# Tuning a nanobody against ribosomal protein uL29

A methionine at the very start of the target's chain nestles among the nanobody's nonpolar side chains. The target is large ribosomal subunit protein uL29 from Pseudomonadota, and the rest of the site lies mostly on its helices.

Target sequence: MMKIEDLKKKTDSELKDLLLQNKREKLNLRIQKVNGQLESPAQVRKARKLVARIKTLMHQKHQEAKV

Starting nanobody: QVQLVESGGGPVEAGGSLRLSCAASGRTSSLVKMAWFRQAPGKEREFLSVLIAIIDSTSIADSVKGRFTMSRDPAKITVYLQMNGLKPEDTAVYYCAADSRLSLFRYSSPELYDDWGQGTQVTVSS

Co-folded model of the target and the binder:
Amino acid sequence: MMKIEDLKKKTDSELKDLLLQNKREKLNLRIQKVNGQLESPAQVRKARKLVARIKTLMHQKHQEAKV
Amino acid sequence: QVQLVESGGGPVEAGGSLRLSCAASGRTSSLVKMAWFRQAPGKEREFLSVLIAIIDSTSIADSVKGRFTMSRDPAKITVYLQMNGLKPEDTAVYYCAADSRLSLFRYSSPELYDDWGQGTQVTVSS
Repeated sequence: MMKIEDLKKKTDSELKDLLLQNKREKLNLRIQKVNGQLESPAQVRKARKLVARIKTLMHQKHQEAKV
Repeated sequence: QVQLVESGGGPVEAGGSLRLSCAASGRTSSLVKMAWFRQAPGKEREFLSVLIAIIDSTSIADSVKGRFTMSRDPAKITVYLQMNGLKPEDTAVYYCAADSRLSLFRYSSPELYDDWGQGTQVTVSS
């Protein structure tokens, strides 16, 4: 199964696409909540933490590319 | 693509227990989610549980919470569904599903999964 190390291997473009996809899904959760359909709050918190870590990886990749 | 094989189904008396297994093979290194669904005759597929390993998370549907638990074998790409306190209304074909998109916020609908097993029949007699 996918690990955090596998995210480090992805390109900037791939990581940006992943962030956009998950931003759209997070919006859909808010719509689902209004309609009375909820995913697990604990799962949402863990997912948000991974999104933040992806953003950190992108910043790290930009710093490493400045050689 | 990932191949999924469910096992462990069969007949069981009400109040009994079963442990279902789903073994994944093929391109398993890219898997993000593995989930259990079930489908009773004449009904739509119902979400039961999901594992998202990269965030160390499992979720169980409210309808079976307290009776069903999901787990994994850390050494293999295999997930389990432990079903306790089985009732006749749990009679269904149980499906394992997998998805390789890094899609973390939605997991409870069947259309979110690209790879499916053939299913295993669980029949609970009263």

All structures and effects on binding here are computed from a model's assessment of the interface, and none is measured. Each mutant makes one or two replacements in the running best binder, initially the starting nanobody, within its binding loops CDR1, CDR2 and CDR3.

## Mutant 1

Q: In CDR2, D56 has a backbone hydrogen bond with target K46, while S100 in CDR3 grazes target M2. Is D56->H with S100->T worth making?

A: Not for binding; little change is expected, and the starting design stays. H56 keeps the bond, plausibly because it needs no particular side chain, and T100 has no lasting contact.

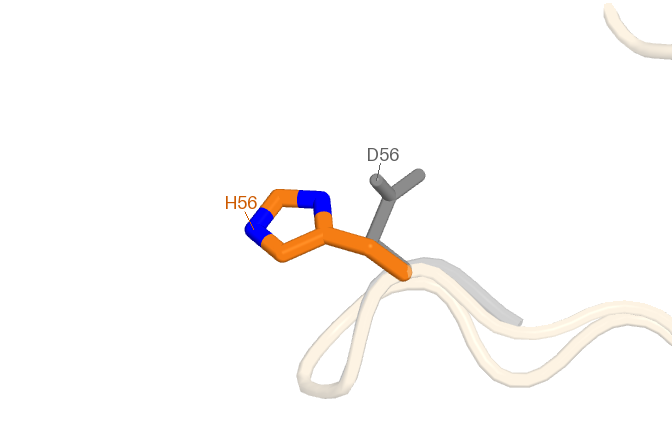
D56->H, with old side chains gray, new ones orange and target residues blue in these close-ups, though none of the target is near enough to appear here. These views use one predicted model apiece and draw its polar contacts as dashes; the discussion ignores those that don't recur across predictions.

## Mutant 2

Q: S29 in CDR1 bonds backbone to backbone with target M2. Y107 in CDR3 rests against target E39 and Q43 and hydrogen bonds to the S40 backbone. Do S29->T and Y107->D improve complementarity?

A: No, predicted binding worsens. The binder cannot be placed reliably. An acid beside target E39 may be repelled, but either replacement could be responsible.

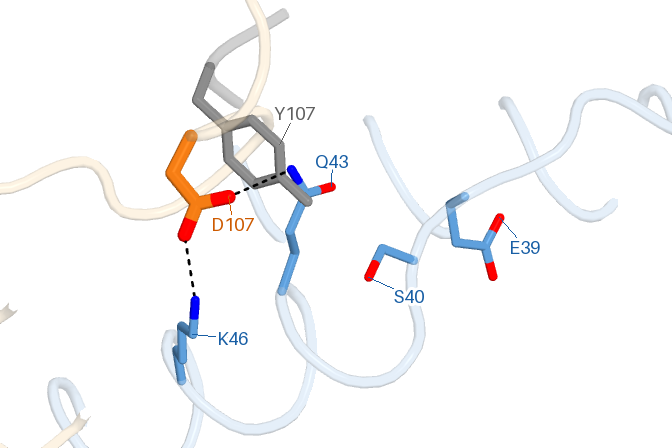
Y107->D beside target E39, S40, Q43 and K46.

## Mutant 3

Q: F105 in CDR3 sits between target helices, touching N22, E25, K26, L29, V44, A47, R48 and V51. How is binding affected by F105->P?

A: Negatively, by prediction. No dependable pose emerges. Proline probably cannot fill the aromatic ring's space, and it also constrains the loop's backbone.

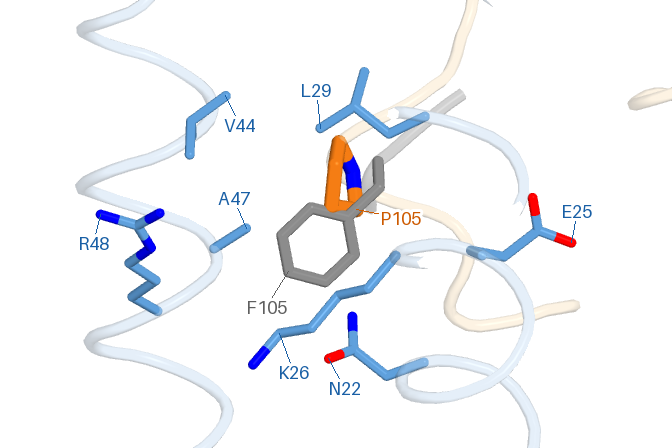
F105->P among target N22, E25, K26, L29, V44, A47 and R48.

## Mutant 4

Q: Binder Y107 lies along target E39, S40 and Q43. Is Y107->E alone worthwhile?

A: Probably not; binding is predicted to fall sharply. The pose is uncertain, but the loss belongs to this position. Glutamate removes the ring and likely brings negative charge too near target E39.

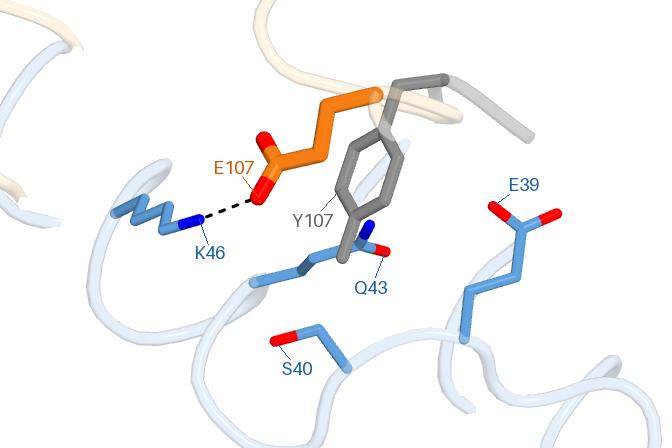
Y107->E beside target E39, S40, Q43 and K46.

## Mutant 5

Q: In CDR3, L102 touches target L18 and has a backbone hydrogen bond with N22, while S103 hydrogen bonds to target E25. Do L102->Q and S103->G improve the fit?

A: Yes, predicted binding improves, and both enter the running best. Q102 keeps leucine's contacts and adds target M2; G103 only brushes the helix. Binder R106 gains a backbone bond with target E25 and contact with N28 and L29, while binder L104 loses target A47. Glycine may let the loop settle differently, though neither replacement is tested alone.

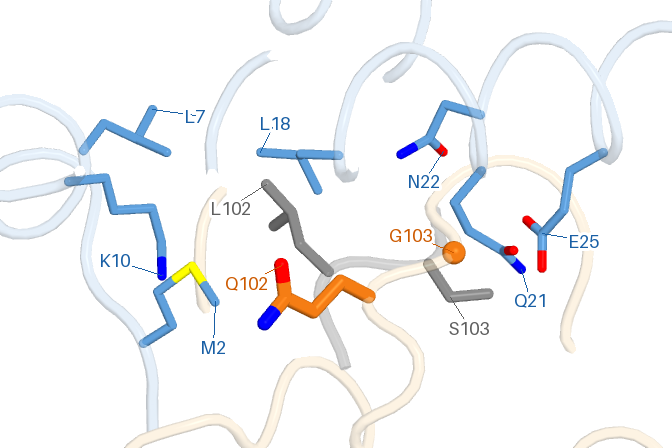
L102->Q and S103->G near target M2, L18, Q21, N22 and E25.

## Mutant 6

Q: T28 in CDR1 shares a backbone hydrogen bond with target M1, which A53 in CDR2 also touches. How is binding affected by T28->W and A53->T?

A: Very negatively, according to the model. It finds no convincing placement. Both side chains grow, so either might crowd the space around target M1.

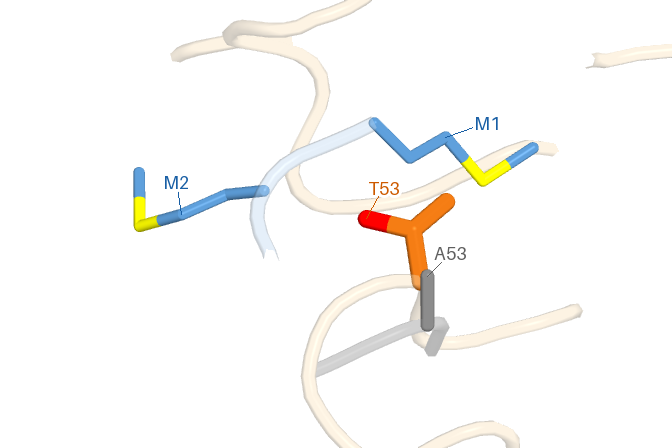
A53->T, laid onto the earlier design's pose, with target M1 and M2.

## Mutant 7

Q: Binder S29 now only grazes target M1 and M2, and binder G103 skims target Q21, N22 and E25. Is S29->T with G103->T worth it?

A: Probably not; a large drop in binding is predicted. The complex is left unresolved. A branched residue at 103 might strain the loop, but S29->T also appears in mutant 2 and could contribute.

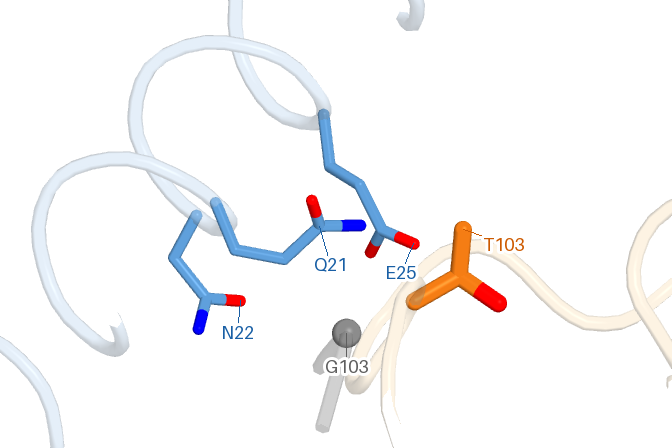
G103->T, laid onto the earlier design's pose, with target Q21, N22 and E25.

## Mutant 8

Q: I54 in CDR2 nestles against target M2, K3, I4, L7 and L50. R106 in CDR3 lies along target N28 and L29 and hydrogen bonds with E25 and Q32. Do I54->L and R106->N improve complementarity?

A: No, modelled binding becomes much worse. There is no trustworthy pose to inspect. Asparagine lacks arginine's reach and charge, making it the likelier cause, although this pair cannot establish that.

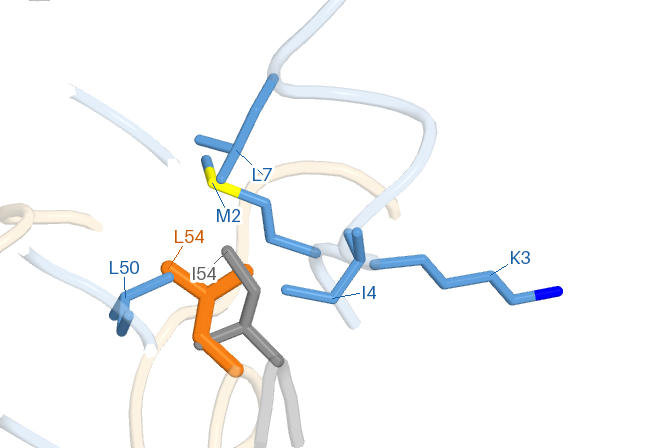
I54->L among target M2, K3, I4, L7 and L50.

## Mutant 9

Q: L31 in CDR1 touches target M1 and bonds to the M2 backbone, while binder Y107 engages target E39, S40 and Q43. What do L31->P and Y107->N do to binding?

A: They are predicted to weaken it greatly. The binder's position is unclear. Proline has no backbone NH to donate and asparagine has no ring, so either could undo a contact.

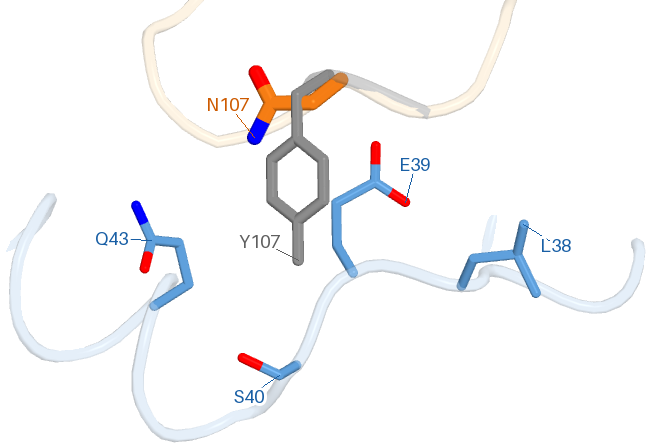
Y107->N, laid onto the earlier design's pose, with target L38, E39, S40 and Q43.

## Mutant 10

Q: S59 in CDR2 makes only glancing contact with target S40 and Q43. Is S59->D worth making?

A: Probably not; binding is expected to fall steeply. No reliable arrangement emerges, and serine's slight contacts do not explain the loss. Added negative charge near the loop carrying target E39 is one possibility.

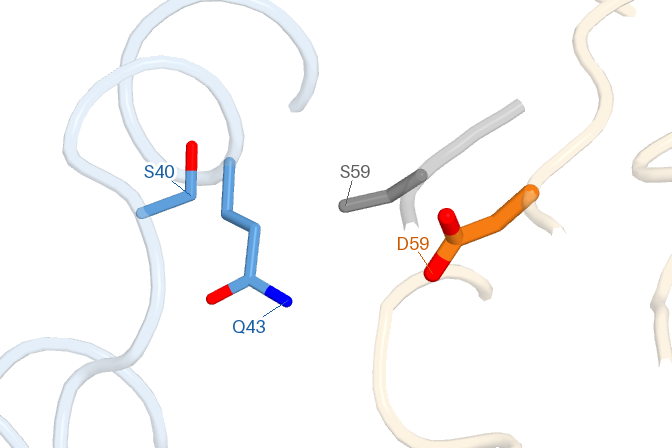
S59->D beside target S40 and Q43.

## Mutant 11

Q: I55 in CDR2 leans on target K46 and L50. Does I55->D improve complementarity?

A: Yes, computed binding improves, and this becomes the running best. D55 still touches target L50. Binder A53 and I54 gain backbone bonds with target K3 and M2 respectively, and binder D56 forms a salt bridge with K3, although I54 loses its packing against target K3 and L7. An acid may suit these lysine-rich surroundings, but D55 forms no salt bridge itself, so the benefit may come from a loop shift.

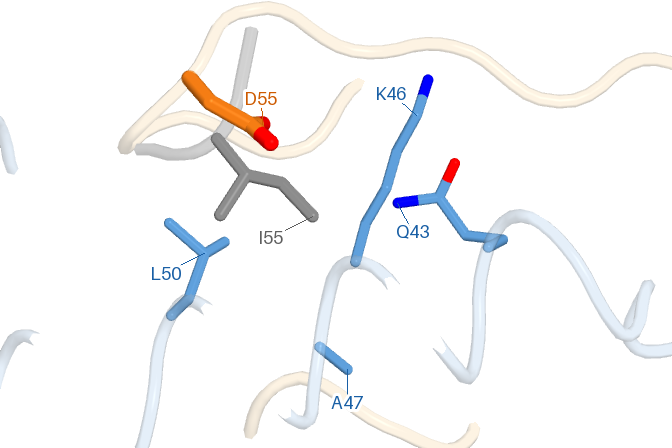
I55->D near target Q43, K46, A47 and L50.

## Mutant 12

Q: V32 in CDR1 touches target M2, and L104 in CDR3 meets target N22 and L50. How is binding affected by V32->I and L104->V?

A: Very negatively, in the prediction. The model cannot settle on a pose. Valine may fall short of target L50, or isoleucine may crowd M2; even conservative replacements alter shape.

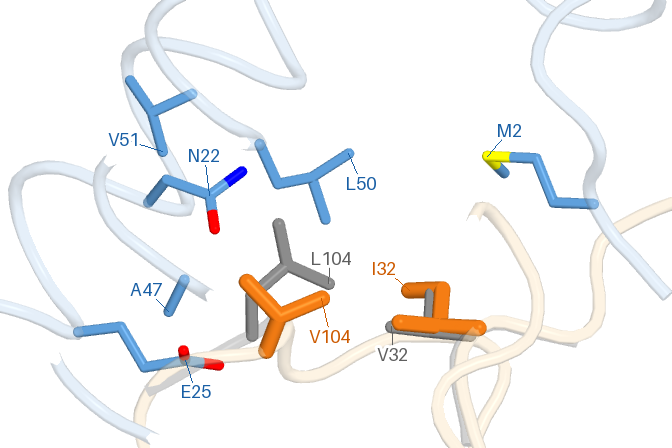
L104->V and V32->I with target M2, N22, E25, A47, L50 and V51.

## Mutant 13

Q: L51 in CDR2 contacts target M1, and S108 in CDR3 hydrogen bonds to target E39 through backbone and side chain. Are L51->F and S108->F worthwhile?

A: Probably not; predicted binding is far weaker. Placement becomes doubtful. Either ring might be too bulky, and F108 lacks serine's hydrogen-bonding hydroxyl.

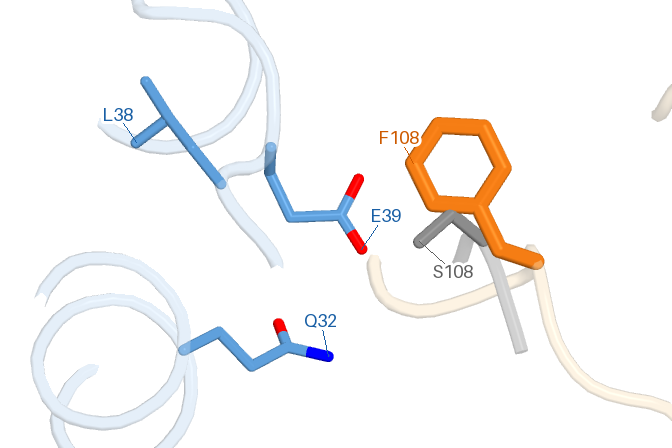
S108->F beside target Q32, L38 and E39.

## Mutant 14

Q: Binder G103 lightly brushes target N22 and E25. Does G103->Y improve the fit?

A: No, predicted binding worsens greatly. Y103 rests against target Q21 and E25, but binder R106 loses its backbone bond and packing with E25. The ring seems to gain its contacts at a neighbour's expense.

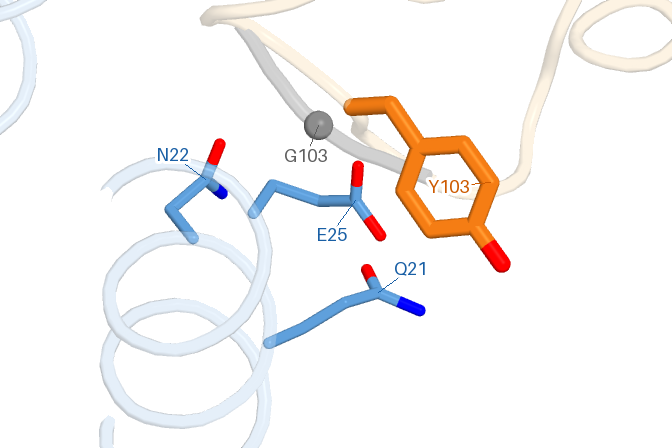
G103->Y beside target Q21, N22 and E25.

## Mutant 15

Q: Binder L31 holds target M1 and M2, while binder F105 fills the groove between the target's helices. How do L31->F and F105->M affect binding?

A: The model predicts a large loss. F31 keeps leucine's contacts, and binder S29 regains a backbone bond with target M2. M105 stays in the groove with a backbone bond to target E25 but stops packing against N22 and E25, and binder R106 loses a salt bridge with E25. This suggests a poorer CDR3 fit, without clearing F31.

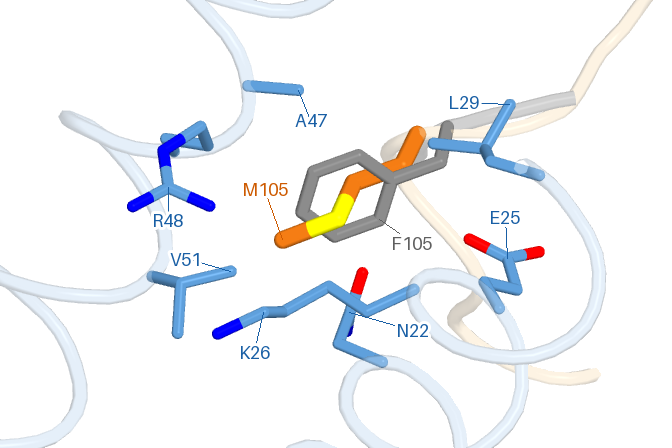
F105->M among target N22, E25, K26, L29, A47, R48 and V51.

## Mutant 16

Q: Binder S108 hydrogen bonds to the acidic target residue E39. Is S108->R worth it?

A: Probably not; binding is predicted to drop sharply. R108 keeps the backbone bond and adds packing and a salt bridge with target E39, yet binder R106 loses its bridge to target E25. The larger residue may pull the loop away from a more valuable pairing.

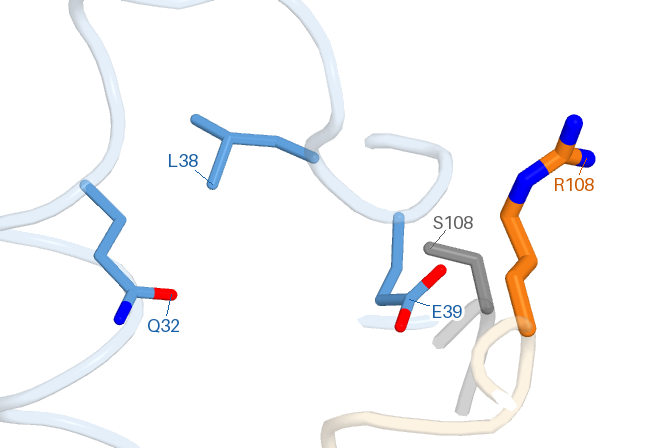
S108->R beside target Q32, L38 and E39.

## Mutant 17

Q: Binder I54 now touches target L50 and bonds to the M2 backbone, while S109 in CDR3 has no consistent contact. Do I54->L and S109->R improve complementarity?

A: Yes, modelled binding improves, and both join the running best. L54 keeps the bond and fits against target M2, K3, I4, L7 and L50. Binder R109 and R106 both gain packing against target Q32. Either patch could supply the gain. Leucine's acceptance here points toward R106->N in mutant 8, though the surrounding sequence differs.

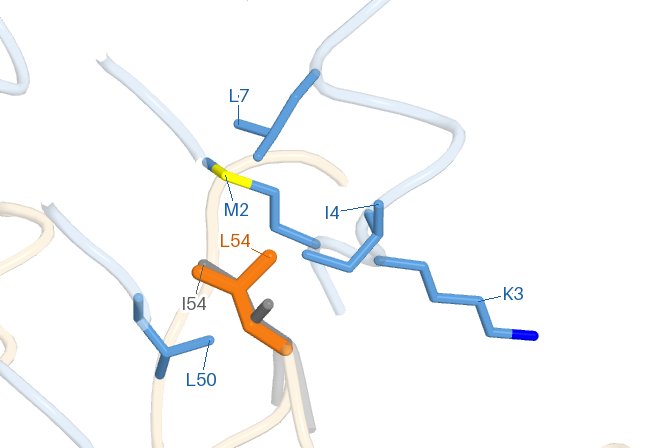
I54->L with target M2, K3, I4, L7 and L50.

## Mutant 18

Q: S57 in CDR2 hydrogen bonds to target Q43 and lies against K46. How is binding affected by S57->T?

A: Very negatively, by prediction. No credible pose results. Threonine retains a hydroxyl, so its extra methyl group may crowd the helix or turn that hydroxyl away.

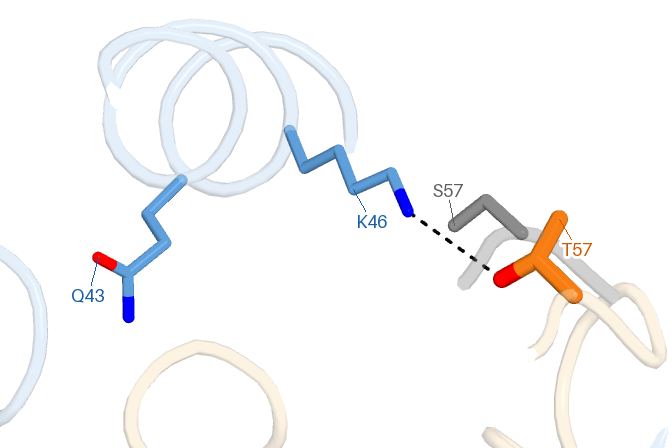
S57->T beside target Q43 and K46.

## Mutant 19

Q: Binder S29 skims target M1 and M2, while binder L31 touches M1 and bonds to the M2 backbone. Are S29->R and L31->I worth making?

A: Not for binding; it is expected to stay about the same, so the running best stands. I31 preserves leucine's contacts. R29 adds a backbone bond with target M2 and a salt bridge with target D6, but binder L54 loses its backbone bond with M2. The gains and loss may cancel.

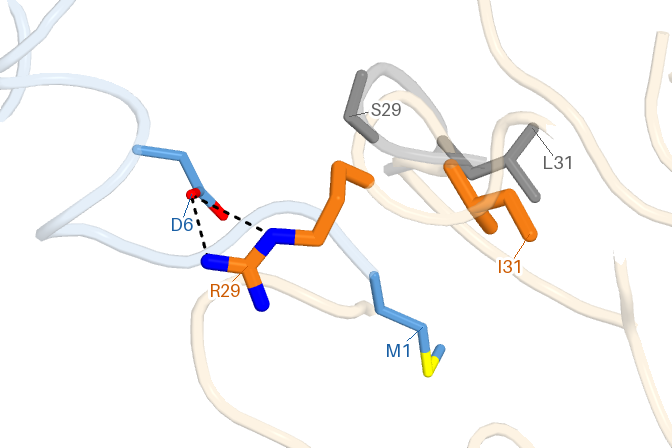
L31->I and S29->R with target M1 and D6.

## The resulting design

The overall best is mutant 17, carrying I54->L, I55->D, L102->Q, S103->G and S109->R. Its predicted binding is far better than the starting nanobody's, with moderate confidence in the modelled interface.

Final sequence: QVQLVESGGGPVEAGGSLRLSCAASGRTSSLVKMAWFRQAPGKEREFLSVLIALDDSTSIADSVKGRFTMSRDPAKITVYLQMNGLKPEDTAVYYCAADSRQGLFRYSRPELYDDWGQGTQVTVSS

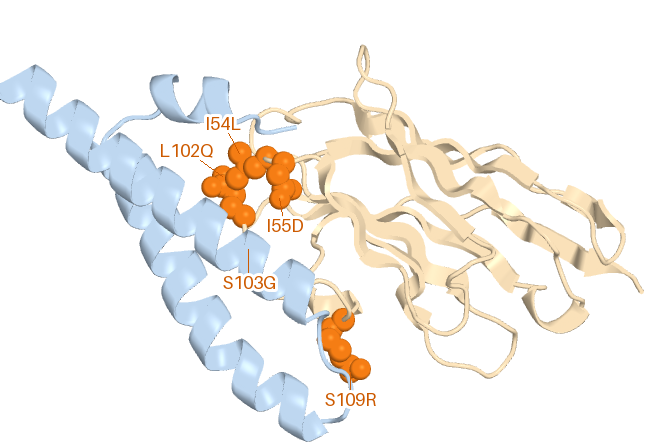
The whole final complex, with the target pale blue, the binder pale orange and side chains that differ from the start as orange spheres.

## What this target wants from a binder

The predictions favor a nonpolar cradle for target M1 and M2, built from binder L31, V32, M34, A53, L54 and framework I77, with backbone hydrogen bonds from positions 28, 31 and 54. In CDR2, they prefer aspartate to isoleucine at 55 and serine to threonine at 57.

In CDR3, they favor aromatic F105 between the helices, nonpolar L104 beside it, long, positive R106 at target E25, and Y107 with small, polar S108 at target E39. Binder Q102 with G103, and L54 with R109, are supported only as pairs.

The predictions argue against acids at binder positions 59 and 107, proline at 105, and bulk at 103 or 108. They also disfavor new contacts that come at the cost of binder R106's hold on target E25.